Interviewer: What is the target, and where is the binder meant to sit?

Designer: It is a 3D domain-containing protein from Chloroflexota. The binder, a nanobody, is modelled against a site made mostly of loops. All the structures and binding effects here are predictions, and none is measured.

Interviewer: The target sequence is: MQDPVNEVLSYGTRLVYRTVDTPDGPREYWRKLRMYATSYHPAALGGDDVTATGARLTKGIVAINPRIVPYGTVLYVEGYGEGLAADTGGPRSTPYWIDLGYDDDNYRRWSRYVDVYLLAPPPENIPLLLP

The starting nanobody, numbered sequentially along its chain, is: QVQLVESGGGLVQAGGSLRLSCAASGFTLSNYNVRWYRQAPGKEREWVAAIIHGVGKTYYADSVKGRFTISRDNAKNTVYLQMNSLKPEDTAVYYCNVVEYGSYGRRDNYWGQGTQVTVSA

Here is the predicted structure of the unmutated complex.
């Protein structure tokens, strides 16, 4: 978790939704993370473009560290757009990494930290933590 | 040495069932995403099902949803594919696959030798 909570607890854990402005209007999110973003596309993978969850790699598919971002999460990254957490990859120098999926003909290189907004509703069976 | 061995294939009538096994050595399968693929004669290899490391959420190709079930037995280090309501279109060699993710975007695929499933009309 990137954003420590200083709230005095009297109720236990719950999700707190906030709003981010996007080109398609405001969207609610339940978690905001600062993550190191890279990008990938099918030609870079040789042969098999089937993601960890069986989705085909296209723009709108992202790879994540499943210990940090659950599979099935819909998320937003400014400059990329909406992504579905449907893939994974090997370890990085930080556990807070994201790999932004592309098609071969629209690939853009990413190599920087970005804000990642985990959009509502959250995927099923996530642990609940205070914001 | 990493090894995946599929078994359980055979000849079966349409509407029948088979259970395929993928036994692993050199891997603890519960730490990896495990996938089943199949390849029919004259066609490219196609993805069929996956079971995700950890809690073991499962995913299926549309052509097999509701008929096939992937599962894992951690004590036996084995992944299964239960295939019910088999159709002639399911005839193929079935392969077990594990992907090992490495640094710098490396992906290493490990495959078994496959097991033949033949579904007669």
């Amino acid at each position: 978790m990137q954003d420590p909570v200083n709230e005095v607890l009297s109720y236990g854990t719950r999700l707190v939704y906030r709003t981010v402005d996007t080109p398609d209007g405001p969207r609610e999110y339940w978690r905001k993370l600062r993550m190191y973003a890279t990008s990938y596309h099918p030609a870079a993978l040789g042969g098999d473009d089937v993601t960890a969850t069986g989705a085909r790699l296209t723009k709108g598919i992202v790879a994540i560290n499943p210990r940090i971002v659950p599979y099935g999460t819909v998320l937003y990254v400014e400059g990329y757009g909406e992504g579905l957490a449907a893939d994974t990859g090997g370890p990085r120098s930080t556990p807070y990494w994201i790999d932004l999926g592309y098609d071969d003909d629209n690939y853009r290189r990413w190599s920087r930290y970005v804000d990642v907004y985990l959009l509502a509703p959250p995927p099923e069976n996530i642990p609940l933590l205070l914001p | 040495q990493v090894q995946l061995v599929e078994s359980g294939g055979g000849l079966v009538q349409a509407g029948g069932s088979l259970r395929l096994s993928c036994a692993a050595s050199g891997f603890t399968l519960s730490n990896y995403n495990v996938r089943w693929y199949r390849q029919a004669p004259g066609k490219e290899r196609e993805w069929v099902a996956a079971i995700i490391h950890g809690v073991g959420k499962t995913y299926y190709a549309d052509s097999v949803k509701g008929r096939f079930t992937i599962s894992r037995d951690n004590a036996k280090n084995t992944v299964y594919l239960q295939m019910n309501s088999l159709k002639p279109e399911d005839t193929a060699v079935y392969y077990c696959n594990v992907v090992e993710y490495g640094s710098y975007g490396r992906r290493d695929n490990y495959w078994g030798q496959g097991t033949q499933v033949t579904v007669s009309a």

What does changing glycine 102 to leucine, in the binder's CDR3 loop, do to affinity?

Designer: Gly102 only grazes target Gly90, and the change leaves predicted affinity about the same. Leu102 makes a backbone-to-backbone hydrogen bond with Gly90, and binder Arg107 gains a salt bridge to target Asp48, but no clear benefit follows. The starting sequence remains the working design.

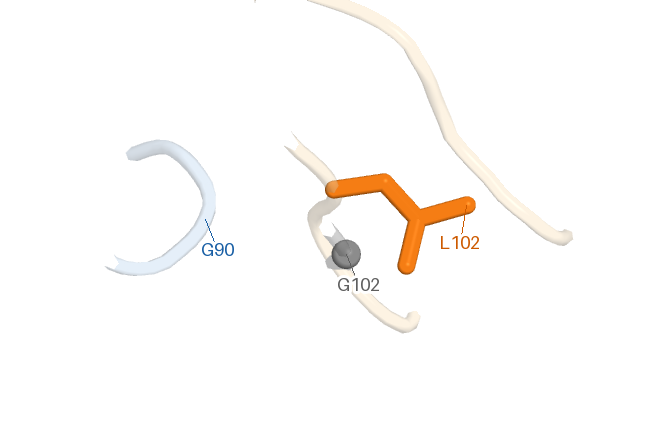
Glycine 102 to leucine beside target Gly90, with the old residue gray, the new one orange and the target blue. Here and below, any dashes link polar atoms that lie close in one sampled model; the discussion ignores those that don't recur across predictions.

Interviewer: True or false: isoleucine 52 to proline, in CDR2, would impair recognition.

Designer: Ile52 rests against target Tyr71. False: predicted recognition improves greatly. Pro52 only brushes target Ala52 and Tyr71, while binder Val55 now lies against Tyr71. The compact, rigid proline may shape the loop to bring Val55 in. It enters the working design.

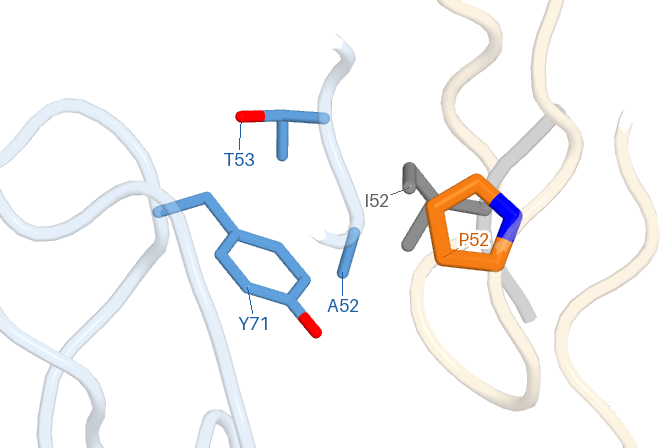
Isoleucine 52 to proline, with target Ala52, Thr53 and Tyr71.

Interviewer: Should glycine 105 to serine, in CDR3, be carried forward?

Designer: Gly105 lightly touches target Leu45. No, this change seems to undermine modelled binding. Ser105 finds no stable contact, the nanobody shifts, and its Arg107 loses a hydrogen bond to the backbone of target Thr88. In this sequence, serine may disturb the loop's placement.

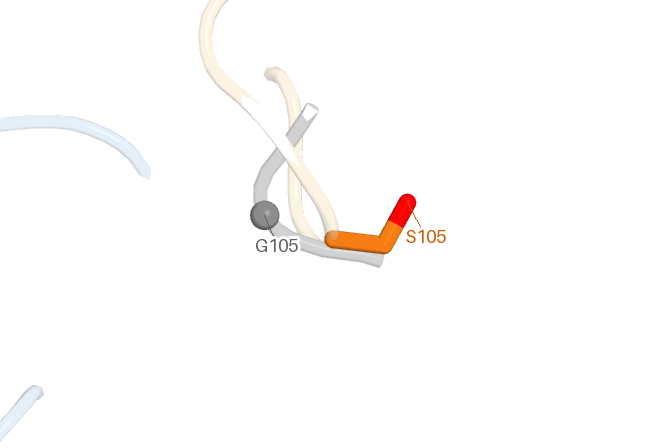
Glycine 105 to serine, with no target residue near enough to draw.

Interviewer: Does valine 55 to leucine, together with glycine 105 to alanine, raise, lower or preserve binding?

Designer: Val55 in CDR2 sits against target Pro66 and Tyr71, and Gly105 skims Leu45. The pair lowers predicted binding sharply. Leu55 meets target Pro70 instead, Ala105 still skims Leu45, and the pose moves. Binder Glu100 gains a salt bridge to target Arg92 and binder Tyr104 meets Pro91, while binder Tyr101 loses Gly89. New contacts apparently fail to repay the displaced ones, though neither change can be blamed alone.

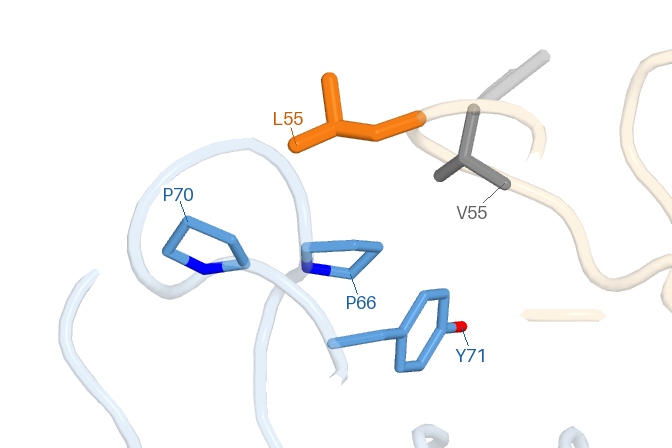
Valine 55 to leucine, with target Pro66, Pro70 and Tyr71.

Interviewer: What happens to affinity with proline 52 to leucine plus arginine 107 to methionine?

Designer: Pro52 brushes target Ala52 and Tyr71. Arg107, in CDR3, lies against target Leu45, forms a salt bridge with Asp87 and hydrogen-bonds to the Thr88 backbone. Expected affinity falls steeply, and no reliable pose emerges. Methionine cannot replace those polar bonds, and leucine may reshape CDR2, but this variant doesn't separate the two effects.

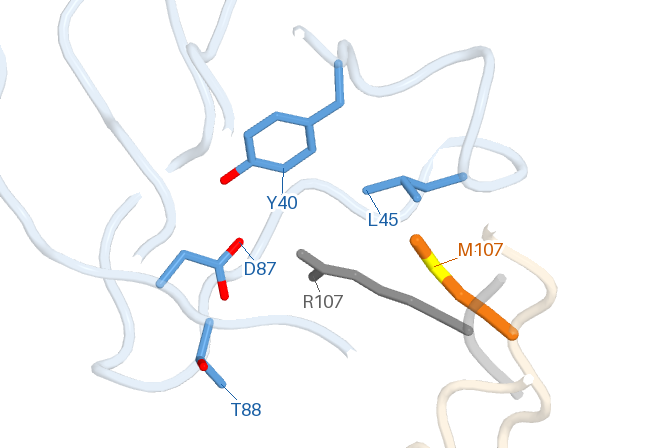
Arginine 107 to methionine, overlaid on the earlier pose, with target Tyr40, Leu45, Asp87 and Thr88.

Interviewer: Arginine 35 to isoleucine, in CDR1, would impair recognition. True or false?

Designer: Arg35 forms a salt bridge with target Asp48 and a hydrogen bond to the Val50 backbone. True: predicted recognition is severely impaired, and the nanobody cannot be placed with confidence. A short, nonpolar side chain can make neither bond, which probably explains the loss.

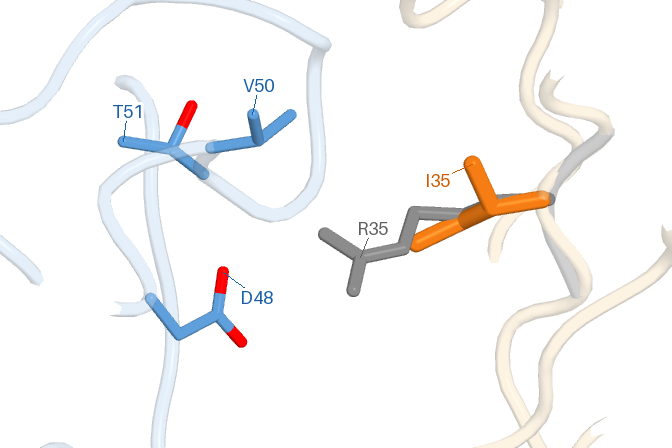
Arginine 35 to isoleucine, overlaid on the earlier pose, with target Asp48, Val50 and Thr51.

Interviewer: With Pro52 in place, should glycine 102 to leucine go in?

Designer: Gly102 still just reaches target Gly90. Yes, the change seems to boost predicted binding, so it joins the working design. Leu102 only grazes target Gly90 and Pro91, too little to explain the gain. The same change is neutral alongside Ile52, so its value appears to depend on the rest of the binder.

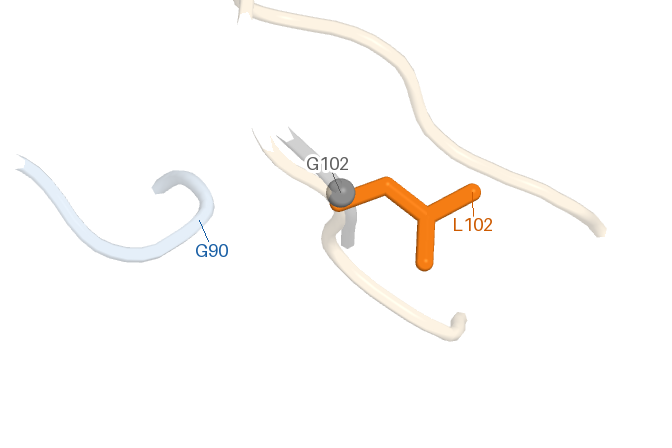
Glycine 102 to leucine, with target Gly90.

Interviewer: Does proline 52 to phenylalanine raise, lower or preserve binding?

Designer: Pro52 has only light contact with target Ala52 and Tyr71, yet replacing it lowers computed binding greatly, leaving no trustworthy pose. Proline also outdoes isoleucine here, which suggests that compactness or backbone shape matters more than hydrophobic bulk.

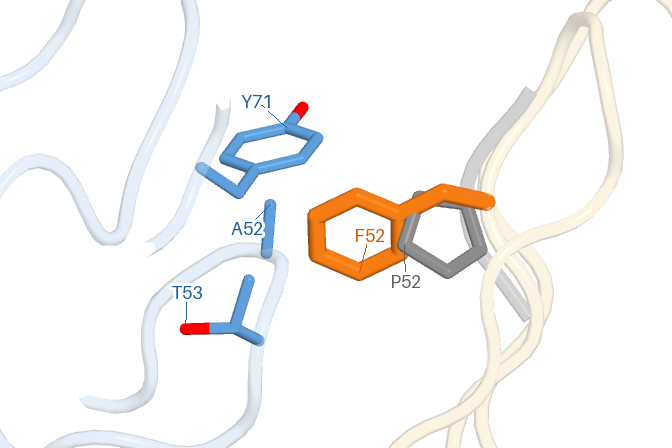
Proline 52 to phenylalanine, overlaid on the earlier pose, with target Ala52, Thr53 and Tyr71.

Interviewer: What does asparagine 109 to glutamine, in CDR3, do to affinity?

Designer: Asn109 hydrogen-bonds to target Asp48. The change leaves predicted affinity much as it is. Gln109 keeps that bond, presumably because it offers the same amide on a longer arm. The working design retains asparagine.

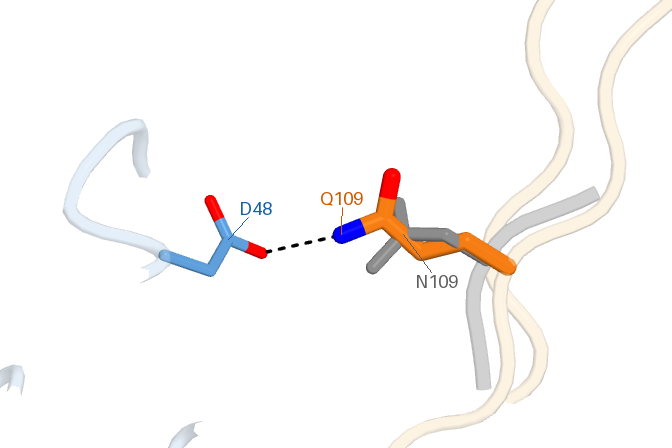
Asparagine 109 to glutamine, with target Asp48.

Interviewer: True or false: asparagine 33 to aspartate, with glycine 105 to serine, would impair recognition.

Designer: Asn33 in CDR1 grazes target Ala52, Tyr71 and Thr88, and Gly105 grazes Leu45. False: modelled recognition improves, and both changes enter the working design. Asp33 keeps the same faint contacts, while Ser105 settles against target Tyr40. Binder Tyr104 now rests on target Thr38, and its backbone hydrogen-bonds to Arg92 and to the Gly90 backbone. A better seated CDR3 may be the reason. But serine alone is unfavorable in the earlier variant, which lacks both Leu102 and Asp33, so neither new change earns sole credit.

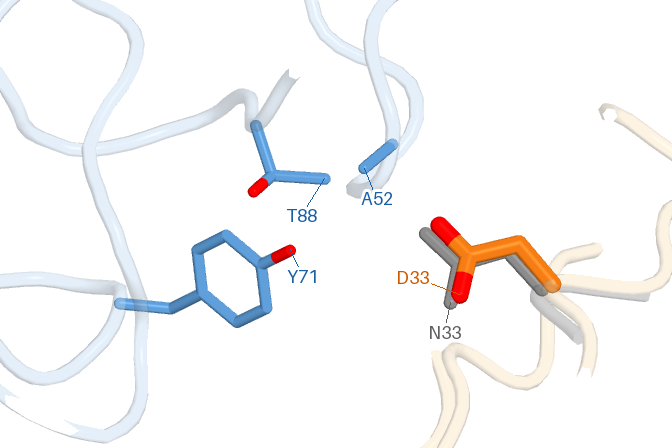
Asparagine 33 to aspartate, with target Ala52, Tyr71 and Thr88.

Interviewer: Should tyrosine 104 to glutamine go into affinity maturation?

Designer: Besides making those backbone bonds, Tyr104 lies against target Thr38 and Arg92. The change is optional, as predicted binding seems unaffected. Gln104 contacts Thr38, Arg92 and Asp99, and hydrogen-bonds to Asp99 and the backbone of target Ser39. The earlier backbone bonds go, as does the contact of binder Ser105 with Tyr40, so gains and losses may cancel. Tyrosine stays.

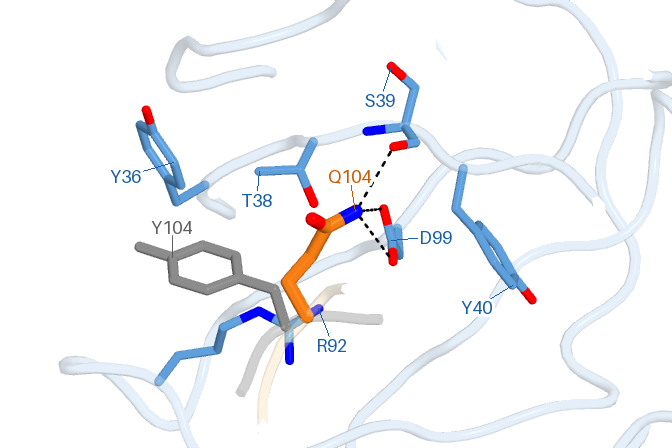
Tyrosine 104 to glutamine, with target Thr38, Ser39, Tyr40, Arg92 and Asp99.

Interviewer: Does asparagine 109 to isoleucine raise, lower or preserve binding?

Designer: Asn109 has its hydrogen bond to target Asp48. The change preserves computed binding. Ile109 simply leans on Asp48, which suggests the bond is dispensable. The working design is unchanged.

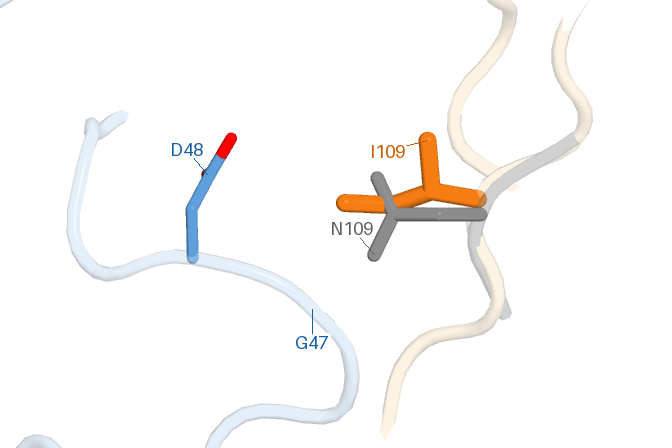
Asparagine 109 to isoleucine, with target Gly47 and Asp48.

Interviewer: How does affinity respond to alanine 50 to isoleucine plus tyrosine 59 to asparagine, both in CDR2?

Designer: Ala50 just touches target Ala52, and Tyr59 rests on target Thr53. Predicted affinity drops a long way, with no dependable pose. Isoleucine may crowd the interface, or asparagine may give up useful aromatic packing; either or both could be responsible.

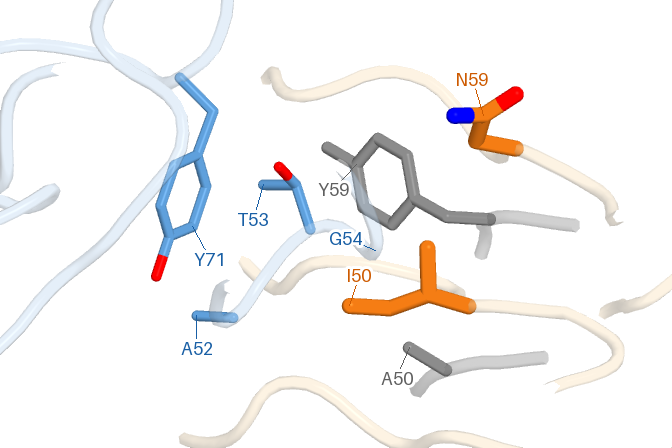
Alanine 50 to isoleucine and tyrosine 59 to asparagine, with target Ala52, Thr53, Gly54 and Tyr71.

Interviewer: Tyrosine 101 to aspartate, in CDR3, would impair recognition. True or false?

Designer: Tyr101 covers target Thr88 and Gly89. True: recognition is predicted to suffer badly, and no convincing pose remains. Aspartate lacks the broad ring that suits this glycine-rich loop, and its charge may be repelled by target Asp87 nearby.

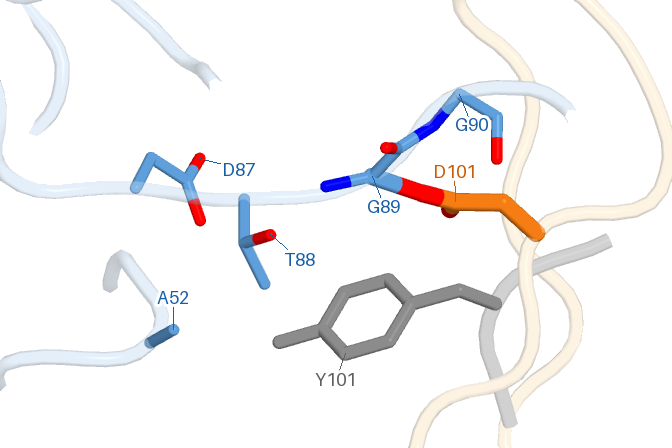
Tyrosine 101 to aspartate, with target Ala52, Asp87, Thr88, Gly89 and Gly90.

Interviewer: Should serine 105 to histidine be adopted?

Designer: Ser105 sits against target Tyr40. It is optional, since modelled binding holds about steady. His105 keeps that contact and adds a hydrogen bond to target Asp99, perhaps offset by the cost of shedding water from both partners. Serine stays.

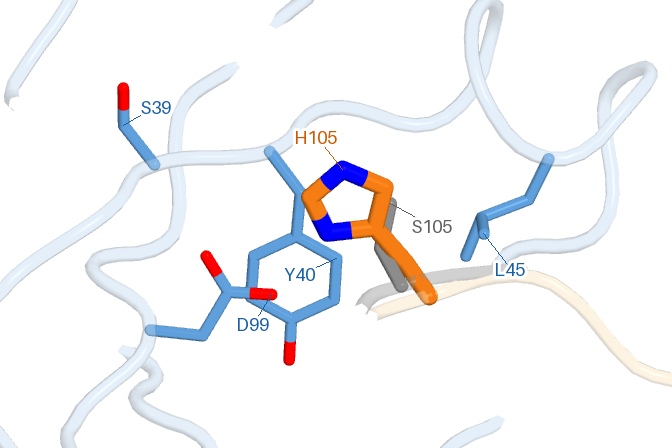
Serine 105 to histidine, with target Ser39, Tyr40, Leu45 and Asp99.

Interviewer: Which design comes out best overall?

Designer: The one carrying Asp33, Pro52, Leu102 and Ser105. It has a confidently modelled interface and is predicted to bind far better than the start.

Its sequence is: QVQLVESGGGLVQAGGSLRLSCAASGFTLSNYDVRWYRQAPGKEREWVAAIPHGVGKTYYADSVKGRFTISRDNAKNTVYLQMNSLKPEDTAVYYCNVVEYLSYSRRDNYWGQGTQVTVSA

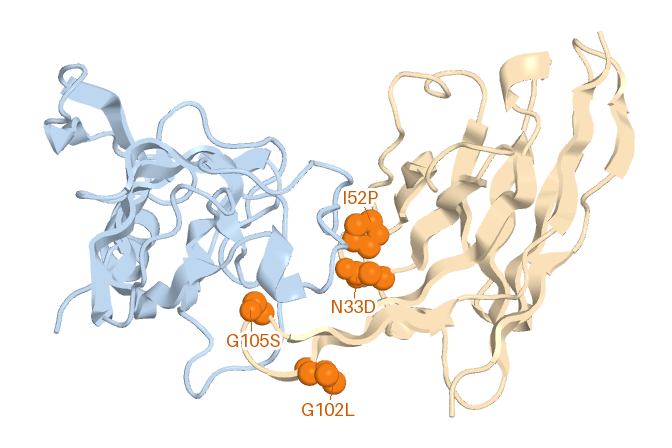
The final complex, with the target pale blue, the binder pale orange and side chains that differ from the start as orange spheres.

Interviewer: What does this target want from a binder?

Designer: The predictions favor long, positive side chains facing the target's aspartates: Arg35 at Asp48 and, less cleanly shown, Arg107 at Asp87. They favor aromatic Tyr101 over target Thr88 and Gly89, and compact Pro52 with Val55 beside target Tyr71. Binder Trp47 and Tyr59 cover the target's loop from Val50 to Gly54, though neither is varied alone.

Leu102, and Asp33 paired with Ser105, help in this background, while positions 104 and 109 tolerate the alternatives tried. The predictions disfavor removing the charge at binder position 35, putting an acid at 101 or adding bulk at 52. They also warn against adding contacts at the cost of the established pose.